The starting design was an antibody Fv that sat against loops and a short helical stretch of its target, a SUEL-type lectin domain-containing protein from Ciona savignyi. The structures and binding effects described here, however believable, were computed and never measured.

Target sequence: MMKWLVVMMCFFYVVNARGSVDFCDGSRGEISCPIGKTILVYTAFYGRNNPGTCPGSNTQYNCQANGGDDYVKNACTGQNSCYLSSFDDILGDPCRGTTKYMHVDFECL

Starting design: VH: QVQLVESGPGLVQPSQSLSITCTVSGFSDTNVDDHWVRQSPGKGLEWLGVILIKDNTNYNAAFISRLSITKDNSKSQVFFKMNSLQPNDTAVYYCDRDKVKNKYLDYWGQGTLVTVSA VL: DVLMTQSPLSLPVSLGDQASISCRSSQTLVDDFGINYLEWYLQKPGQSPKLLIYKGSKRGYGVPDRFSGSGSGTDFTLKISRVEAEDLGVYYCFQSFGTRYTFGGGTKLEIK

Computed backbone of the complex, before any changes:
Amino acid sequence: MMKWLVVMMCFFYVVNARGSVDFCDGSRGEISCPIGKTILVYTAFYGRNNPGTCPGSNTQYNCQANGGDDYVKNACTGQNSCYLSSFDDILGDPCRGTTKYMHVDFECL
Amino acid sequence: QVQLVESGPGLVQPSQSLSITCTVSGFSDTNVDDHWVRQSPGKGLEWLGVILIKDNTNYNAAFISRLSITKDNSKSQVFFKMNSLQPNDTAVYYCDRDKVKNKYLDYWGQGTLVTVSA
Amino acid sequence: DVLMTQSPLSLPVSLGDQASISCRSSQTLVDDFGINYLEWYLQKPGQSPKLLIYKGSKRGYGVPDRFSGSGSGTDFTLKISRVEAEDLGVYYCFQSFGTRYTFGGGTKLEIK
């Protein structure tokens, strides 16, 4: 009974909690978890890897700042909420004039 | 007083590699991009490449197969390496710095002449 | 790569004249926010190049107001309202759009 309930709770919790968010360049963003939960960042990047996210006139979409994953993980993992900037003055601009975005894949645990 | 000083070999034999060190003084930030530009007698200015604050690099397509830019922030130095030099690579080589916020070549070194013997 | 074409290649002037230099790019240099990634540099004899204009029209620090930049997208102009002796040298436009950057061929401003 107790071992089965613990297994079921962990299984359902993991399946139901994962999400992602995009913050377009020139924006500020916040990730918040419900009270009592904290953020676990799986992956993050700053750049552009597809033509459709945060649409603009730029078609270059194979660019990424090196430090984006670490920036988001350091700012957010283990916190109930975190505040993110998507400005290139923190991470650099790997493709000038391309509309970039911060993509975060995370879970509230 | 911000100062960029290029240090290079002066004379290089054909087919050899060129190494230039840019030493930066009077600058206390880490949010910069570092560029290399050259100027040959028969040509104007030619942009060669850049190293970004997280070590991304972008290179001029004509040079990408033989050019490497690296840096050591603890020594305030930027390194330029280009392989397989030929006489038409004779030029004055500049290191240049922009602040990531500004995105223009605000700081220029004096340049160093590199001659590739014929 | 983006091709940058300057004209004229040589511009003889008398001191006090207005001068006008054209720069054209093979691709647009303006982003979705209206920012033009186009700069103008002056190289005086025996010196390193120095910034005059950035973002197509903004003067760099300490640049006299007789220098003005205009244009957007693919066509850009640098104007000097009254040429002084200290303005002589070679003017370069520079595009810094995307990942690979390009100088124009230069325009030599010289006395008639």
């Amino acid at each position: 009974m107790m071992k089965w309930l613990v297994v079921m709770m962990c299984f359902f919790y993991v399946v139901n909690a994962r999400g992602s968010v995009d913050f377009c360049d020139g924006s500020r963003g916040e990730i918040s978890c419900p009270i009592g939960k904290t953020i676990l960042v799986y992956t993050a990047f700053y750049g552009r890897n597809n033509p459709g996210t945060c649409p603009g006139s730029n078609t270059q979409y194979n660019c990424q700042a090196n430090g984006g994953d670490d920036y988001v993980k350091n700012a957010c993992t283990g916190q109930n909420s975190c505040y993110l900037s998507s400005f290139d003055d923190i991470l650099g601009d790997p493709c000038r004039g391309t509309t970039k975005y911060m993509h975060v894949d995370f879970e509230c645990l | 007083q911000v100062q960029l000083v290029e240090s290079g070999p002066g004379l290089v034999q054909p087919s050899q590699s060129l190494s230039i060190t840019c030493t930066v003084s009077g600058f206390s930030d880490t949010n910069v991009d570092d560029h290399w530009v050259r100027q040959s007698p028969g040509k104007g200015l030619e942009w060669l490449g850049v190293i970004l604050i997280k070590d991304n690099t972008n290179y001029n397509a004509a040079f990408i197969s033989r050019l490497s830019i690296t840096k050591d922030n603890s020594k305030s130095q930027v390194f330029f390496k280009m392989n397989s030099l030929q006489p038409n690579d004779t030029a004055v080589y500049y290191c240049d710095r922009d602040k990531v916020k500004n995105k223009y070549l605000d700081y220029w070194g004096q340049g160093t002449l590199v001659t590739v013997s014929a | 790569d983006v091709l940058m074409t300057q004209s004229p290649l040589s511009l003889p002037v008398s001191l006090g004249d207005q001068a006008s230099i054209s720069c054209r790019s093979s691709q647009t240099l303006v982003d979705d926010f209206g920012i033009n990634y186009l700069e103008w540099y002056l190289q005086k004899p025996g010196q390193s190049p120095k910034l005059l204009i950035y973002k197509g029209s903004k003067r760099g620090y300490g640049v006299p107001d007789r220098f003005s930049g205009s244009g957007s997208g693919t066509d850009f102009t640098l104007k000097i309202s009254r040429v002084e002796a200290e303005d002589l040298g070679v003017y370069y436009c520079f595009q810094s759009f995307g990942t690979r950057y390009t100088f124009g061929g230069g325009t030599k401003l010289e006395i008639k």

Binder residues are marked VH or VL and numbered sequentially along each chain. Target R96 lay amid the interface, forming salt bridges with VH D33 and D98 and hydrogen bonds with VL S96 and Y101. VH K103 paired with target D88 and D93, CDR-H2 lay along target N66, L91 and P94, and CDR-L1 reached target S57. Each mutant was built on, and compared with, the best design so far, called the template.

The first mutant combined VH V100I with VL Y37W, S96P and Y101H, and it ranked far lower than the start. No reliable complex emerged. All three original VL residues had touched target R96, and proline lacks the serine's hydrogen-bonding hydroxyl, so the arginine's surroundings were probably disrupted.

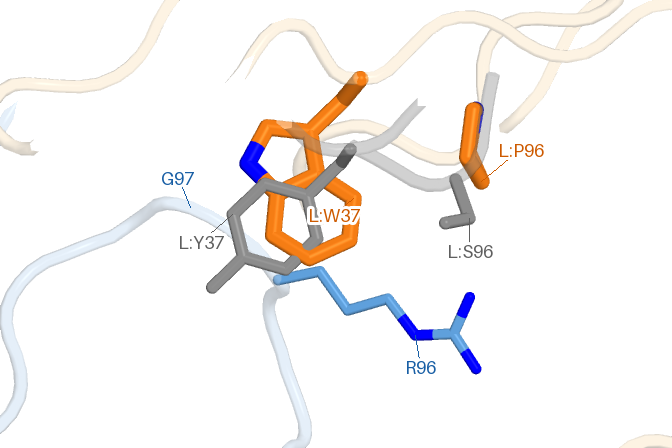
VL Y37W and S96P beside target R96 and G97, with old side chains gray, new ones orange and target residues blue. Dashes in these pictures mark polar contacts in a single prediction; the description keeps to bonds found in a majority of the models.

VL F33S, S96E, G98T and T99S together were computed to be strongly unfavorable. The Fv could not be placed with confidence. In CDR-L3, VL S96 and G98 had hydrogen-bonded to target R96 while VL T99 rested on target C95, and larger residues at the first two positions may have crowded the loop.

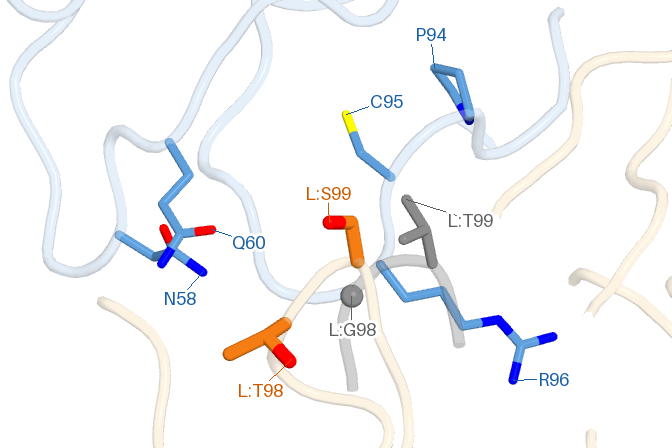
VL G98T and T99S near target P94, C95 and R96.

With VH N31S, I53V and K101R plus VL F33Y, predicted affinity was higher. In CDR-H3, VH R101 formed a salt bridge with target D89, which the lysine had only grazed. VH S31 kept a hydrogen bond to that aspartate's backbone, VH V53 leaned on target G92 instead of L91, and VL Y33 made no lasting contact. The new charge pair may have outweighed lost CDR-H2 contacts with target N66 and P94, though it was not tested alone. All four replacements entered the template.

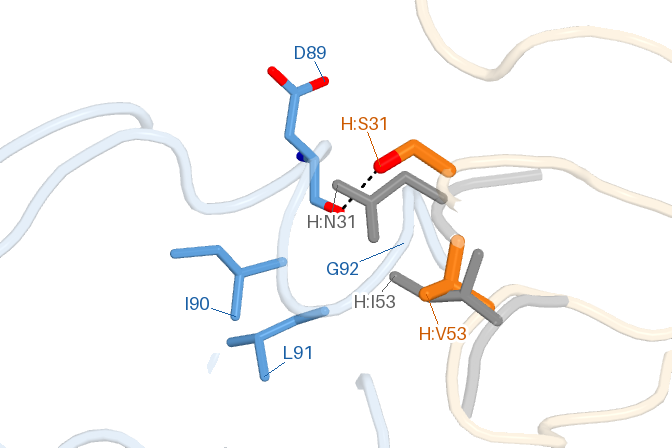
VH I53V and N31S alongside target D89 to G92.

VH V53T, K54R and D98G with VL T99I were expected to reduce affinity sharply. The binding mode became uncertain. Glycine removed the CDR-H3 carboxylate that had paired with target R96, a likelier cause than the milder changes accompanying it.

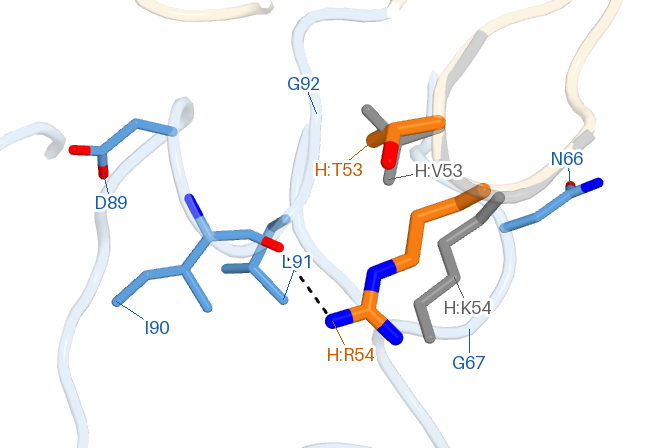
VH K54R and V53T near target N66, L91 and G92.

For VH D34I, K54G, N56T and L105I, the predicted effect was positive. In CDR-H2, the lysine had touched target N66 and L91, whereas VH G54 made a backbone-to-backbone hydrogen bond with target L91, perhaps helped by glycine's flexibility. VH T56 kept the bond to the target backbone at N66 but lost that at Q64. VH positions 34 and 105 had no steady contact before or after. Elsewhere, VH N58 regained its bond to target P94 and VL T99 gained one to target Q60, while VH S31 and VL D32 each gave up a bond. This mutant became the template.

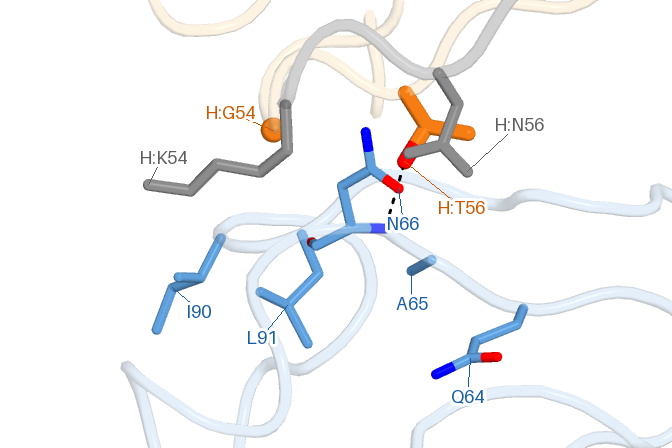
VH N56T and K54G with target Q64, N66 and L91.

Pairing VH G54H with VL Y101D gave a much lower predicted affinity. No dependable pose was found. Histidine may have disturbed the glycine's backbone bond to target L91, or aspartate may have been a poor substitute for the aromatic ring at the edge of target R96.

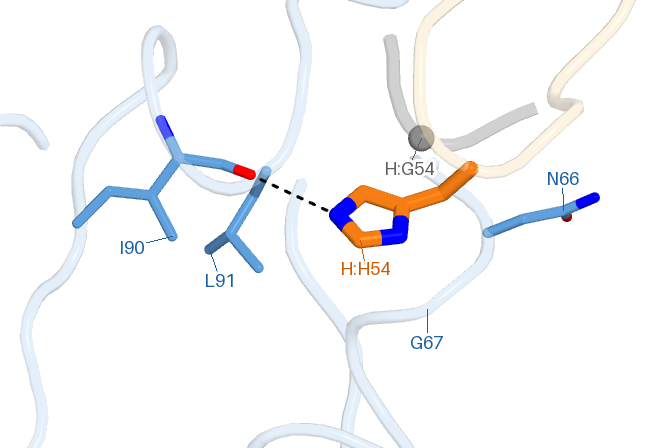
VH G54H near target N66, G67, I90 and L91.

A mutant carrying VH V53L and K103M with VL T99Y and Y101E ranked far below the template. Its placement was unresolved. Uncharged methionine could not keep the lysine's salt bridges to target D88 and D93, and tyrosine may have been too bulky where VL T99 had met target Q60 and C95.

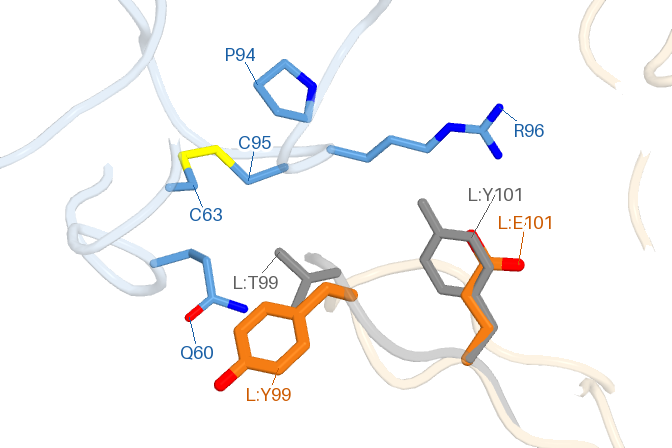
VL T99Y and Y101E, laid onto the template's pose, near target Q60, C95 and R96.

The predicted effect of VH D55Y and N58V with VL Y37W and G98Q was strongly negative. The complex was too uncertain to read, but valine could not reproduce the asparagine's side-chain hydrogen bond to target P94. Tryptophan may also have fitted badly where VL Y37 had lain against target R96 and G97.

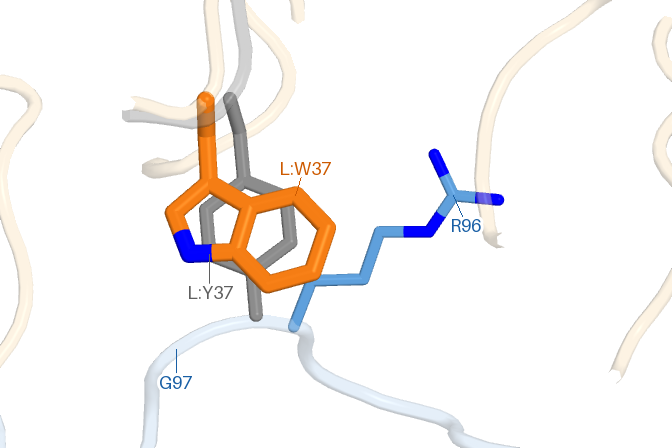
VL Y37W next to target R96 and G97.

VH D55N and K103S, made alongside VL D32Q and F97Y, were computed to be highly unfavorable. No convincing arrangement remained. Short, neutral serine could not replace the lysine's charge between target D88 and D93, and glutamine may have upset the CDR-L1 hydrogen bond to target S57.

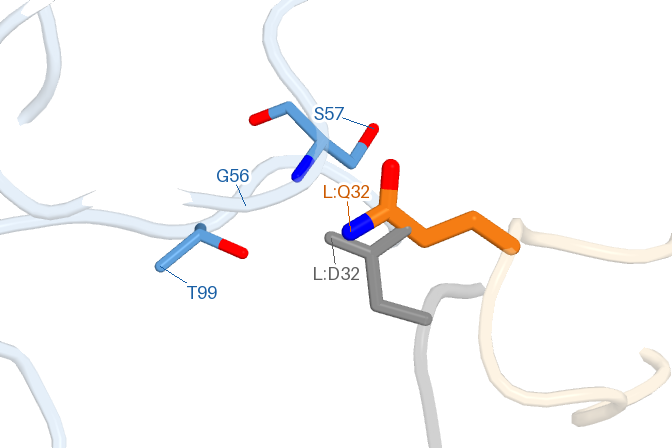
VL D32Q near target G56, S57 and T99.

Predicted affinity was far lower with VH T56D and VL G98D. The Fv had no well-defined position. Both original residues had bonded to the target's backbone, at N66 and R96 respectively, and charged groups may have been costly to bury at such close approaches.

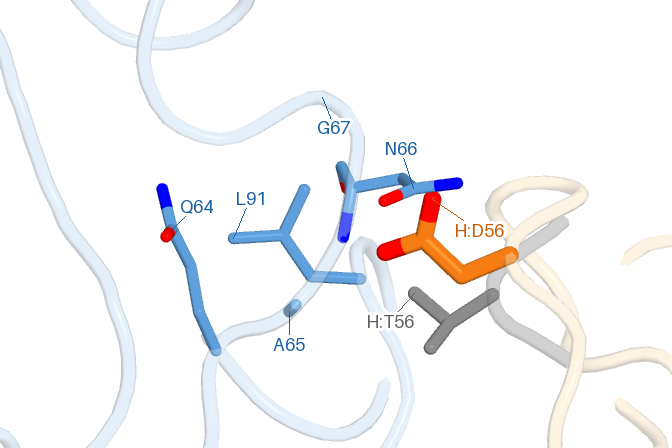
VH T56D, superimposed on the template's pose, near target Q64 to G67 and L91.

VH G54L combined with VL F97N, G98Y and Y101P ranked much lower. It yielded no trustworthy pose. Both replaced glycines had made backbone bonds, to target L91 and R96, so added bulk and a proline in CDR-L3 plausibly distorted the loops.

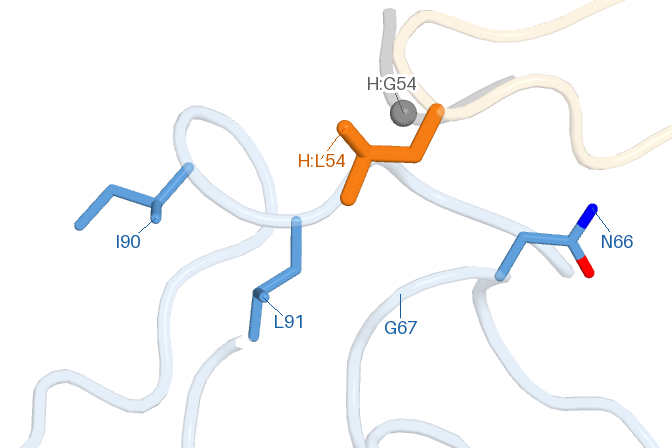
VH G54L beside target N66, G67, I90 and L91.

The pair VH N58W and VL F97Q was expected to reduce affinity greatly. New contacts could not be assigned. Tryptophan replaced a small amide bonded to the backbone of target P94, and glutamine removed a ring that had covered target G97; either could have been responsible.

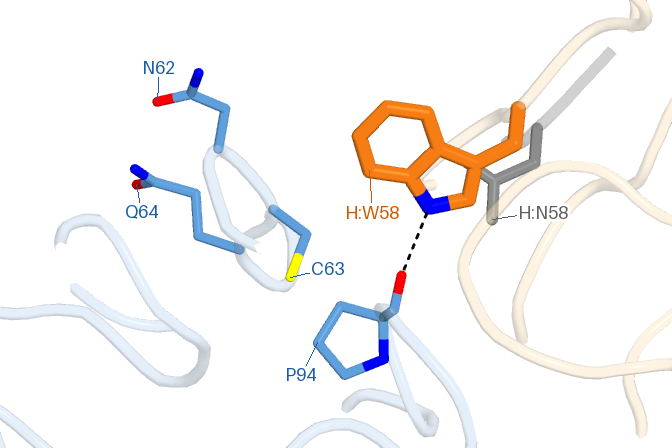
VH N58W near target N62, C63, Q64 and P94.

VH D29L with VL I35N ranked higher than the template. Neither position, in CDR-H1 and CDR-L1 respectively, touched the target steadily before or after. Elsewhere, VL D32 recovered a hydrogen bond to target S57 and VL F97 reached target N58, while VL T99 let go of target Q60. These shifts did not clearly explain the gain. Both replacements were carried forward.

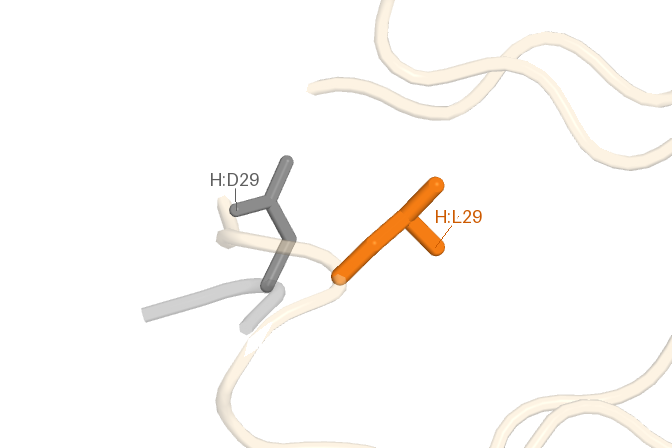
VH D29L, with no target residue close enough to be drawn.

For VH L52I and Y104G with VL D32Q and G98Q, the predicted effect was large and negative. How the Fv sat was unclear. VH L52 had lain across target G92, D93 and P94, and the two VL residues had bonded to target S57 and R96, so several close fits may have suffered together.

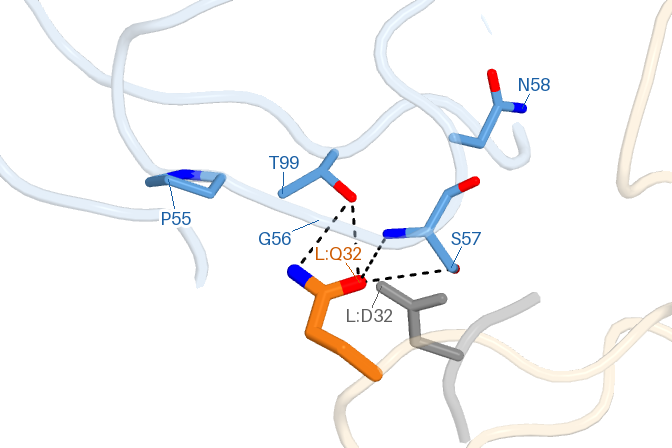
VL D32Q beside target P55 to N58 and T99.

VH D98S plus VL Y101R was computed to be very unfavorable. No credible complex was obtained. The pair removed an acidic partner of target R96 and put a positive charge near it, which probably made the site less hospitable to arginine.

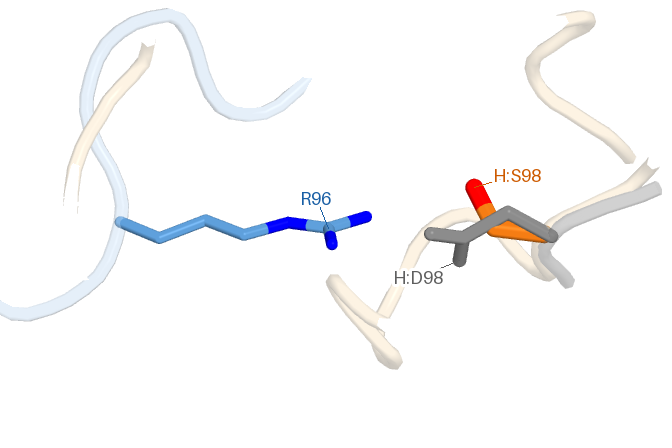
VH D98S, laid onto the template's pose, with target R96.

With VL D31E and D32K in CDR-L1, predicted affinity was lower. VL E31 still rested on target G97, but VL K32 held target S57 only through its own backbone. The aspartate had bonded to both the serine's backbone and its side chain, and losing that grip was the likely cost.

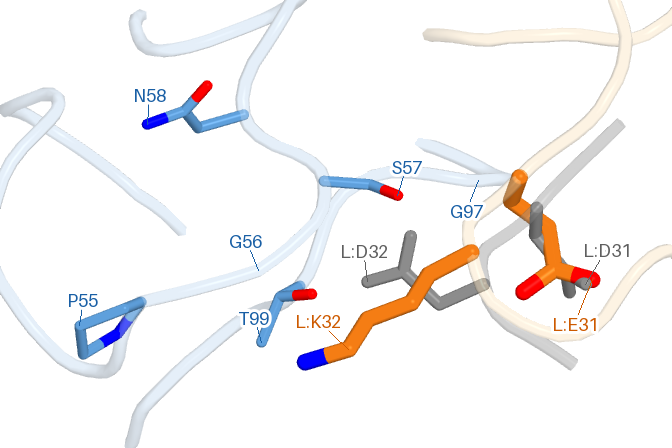
VL D32K and D31E near target G56, S57 and G97.

VH D33N and V53I with VL N35K and R100P ranked far lower. The pose could not be established. Asparagine removed the CDR-H1 charge paired with target R96, although proline might also have bent CDR-L3. Neither VL position had been in steady contact.

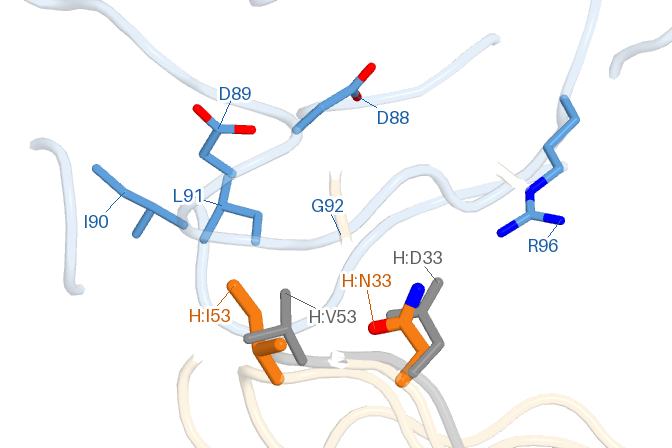
VH V53I and D33N, overlaid on the template's pose, near target D88 to G92 and R96.

The best design overall carried VH D29L, N31S, D34I, I53V, K54G, N56T, K101R and L105I with VL F33Y and I35N. It ranked far higher than the start, and its interface was predicted with moderate confidence.

Final design: VH: QVQLVESGPGLVQPSQSLSITCTVSGFSLTSVDIHWVRQSPGKGLEWLGVILVGDTTNYNAAFISRLSITKDNSKSQVFFKMNSLQPNDTAVYYCDRDKVRNKYIDYWGQGTLVTVSA VL: DVLMTQSPLSLPVSLGDQASISCRSSQTLVDDYGNNYLEWYLQKPGQSPKLLIYKGSKRGYGVPDRFSGSGSGTDFTLKISRVEAEDLGVYYCFQSFGTRYTFGGGTKLEIK

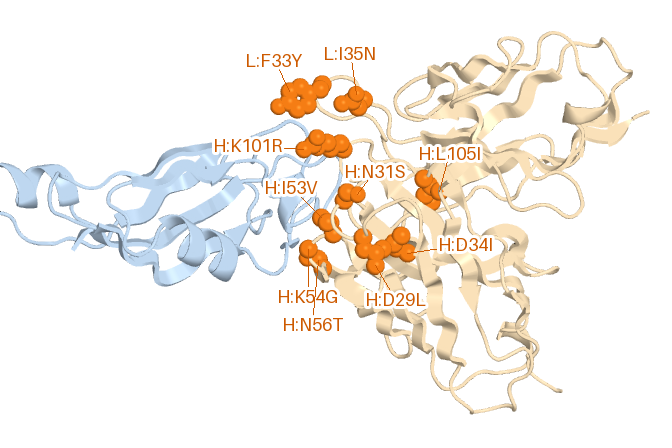
The whole final complex, with the target pale blue, the binder pale orange and side chains that differ from the start as orange spheres.

The predictions favored a binder that matched the target's charges: acids at VH 33 and 98 for target R96, lysine at VH 103 for target D88 and D93, and arginine at VH 101 for target D89. Around these, they favored aromatic VL Y37 and F97 against target G97, aliphatic VH L52 along target G92 to P94, and short hydrogen-bonding side chains at VH T56, VH N58 and VL D32, facing target N66, P94 and S57 respectively. Glycine appeared to suit VL 98, where the two backbones met, and VH 54.

The changes to avoid were those that neutralized the partners of target R96, D88 and D93, put a side chain on VL G98, replaced VL Y101, or swapped VL D32 for a longer residue. Every mutant contained several replacements, so these preferences were inferred from recurring patterns and modelled contacts.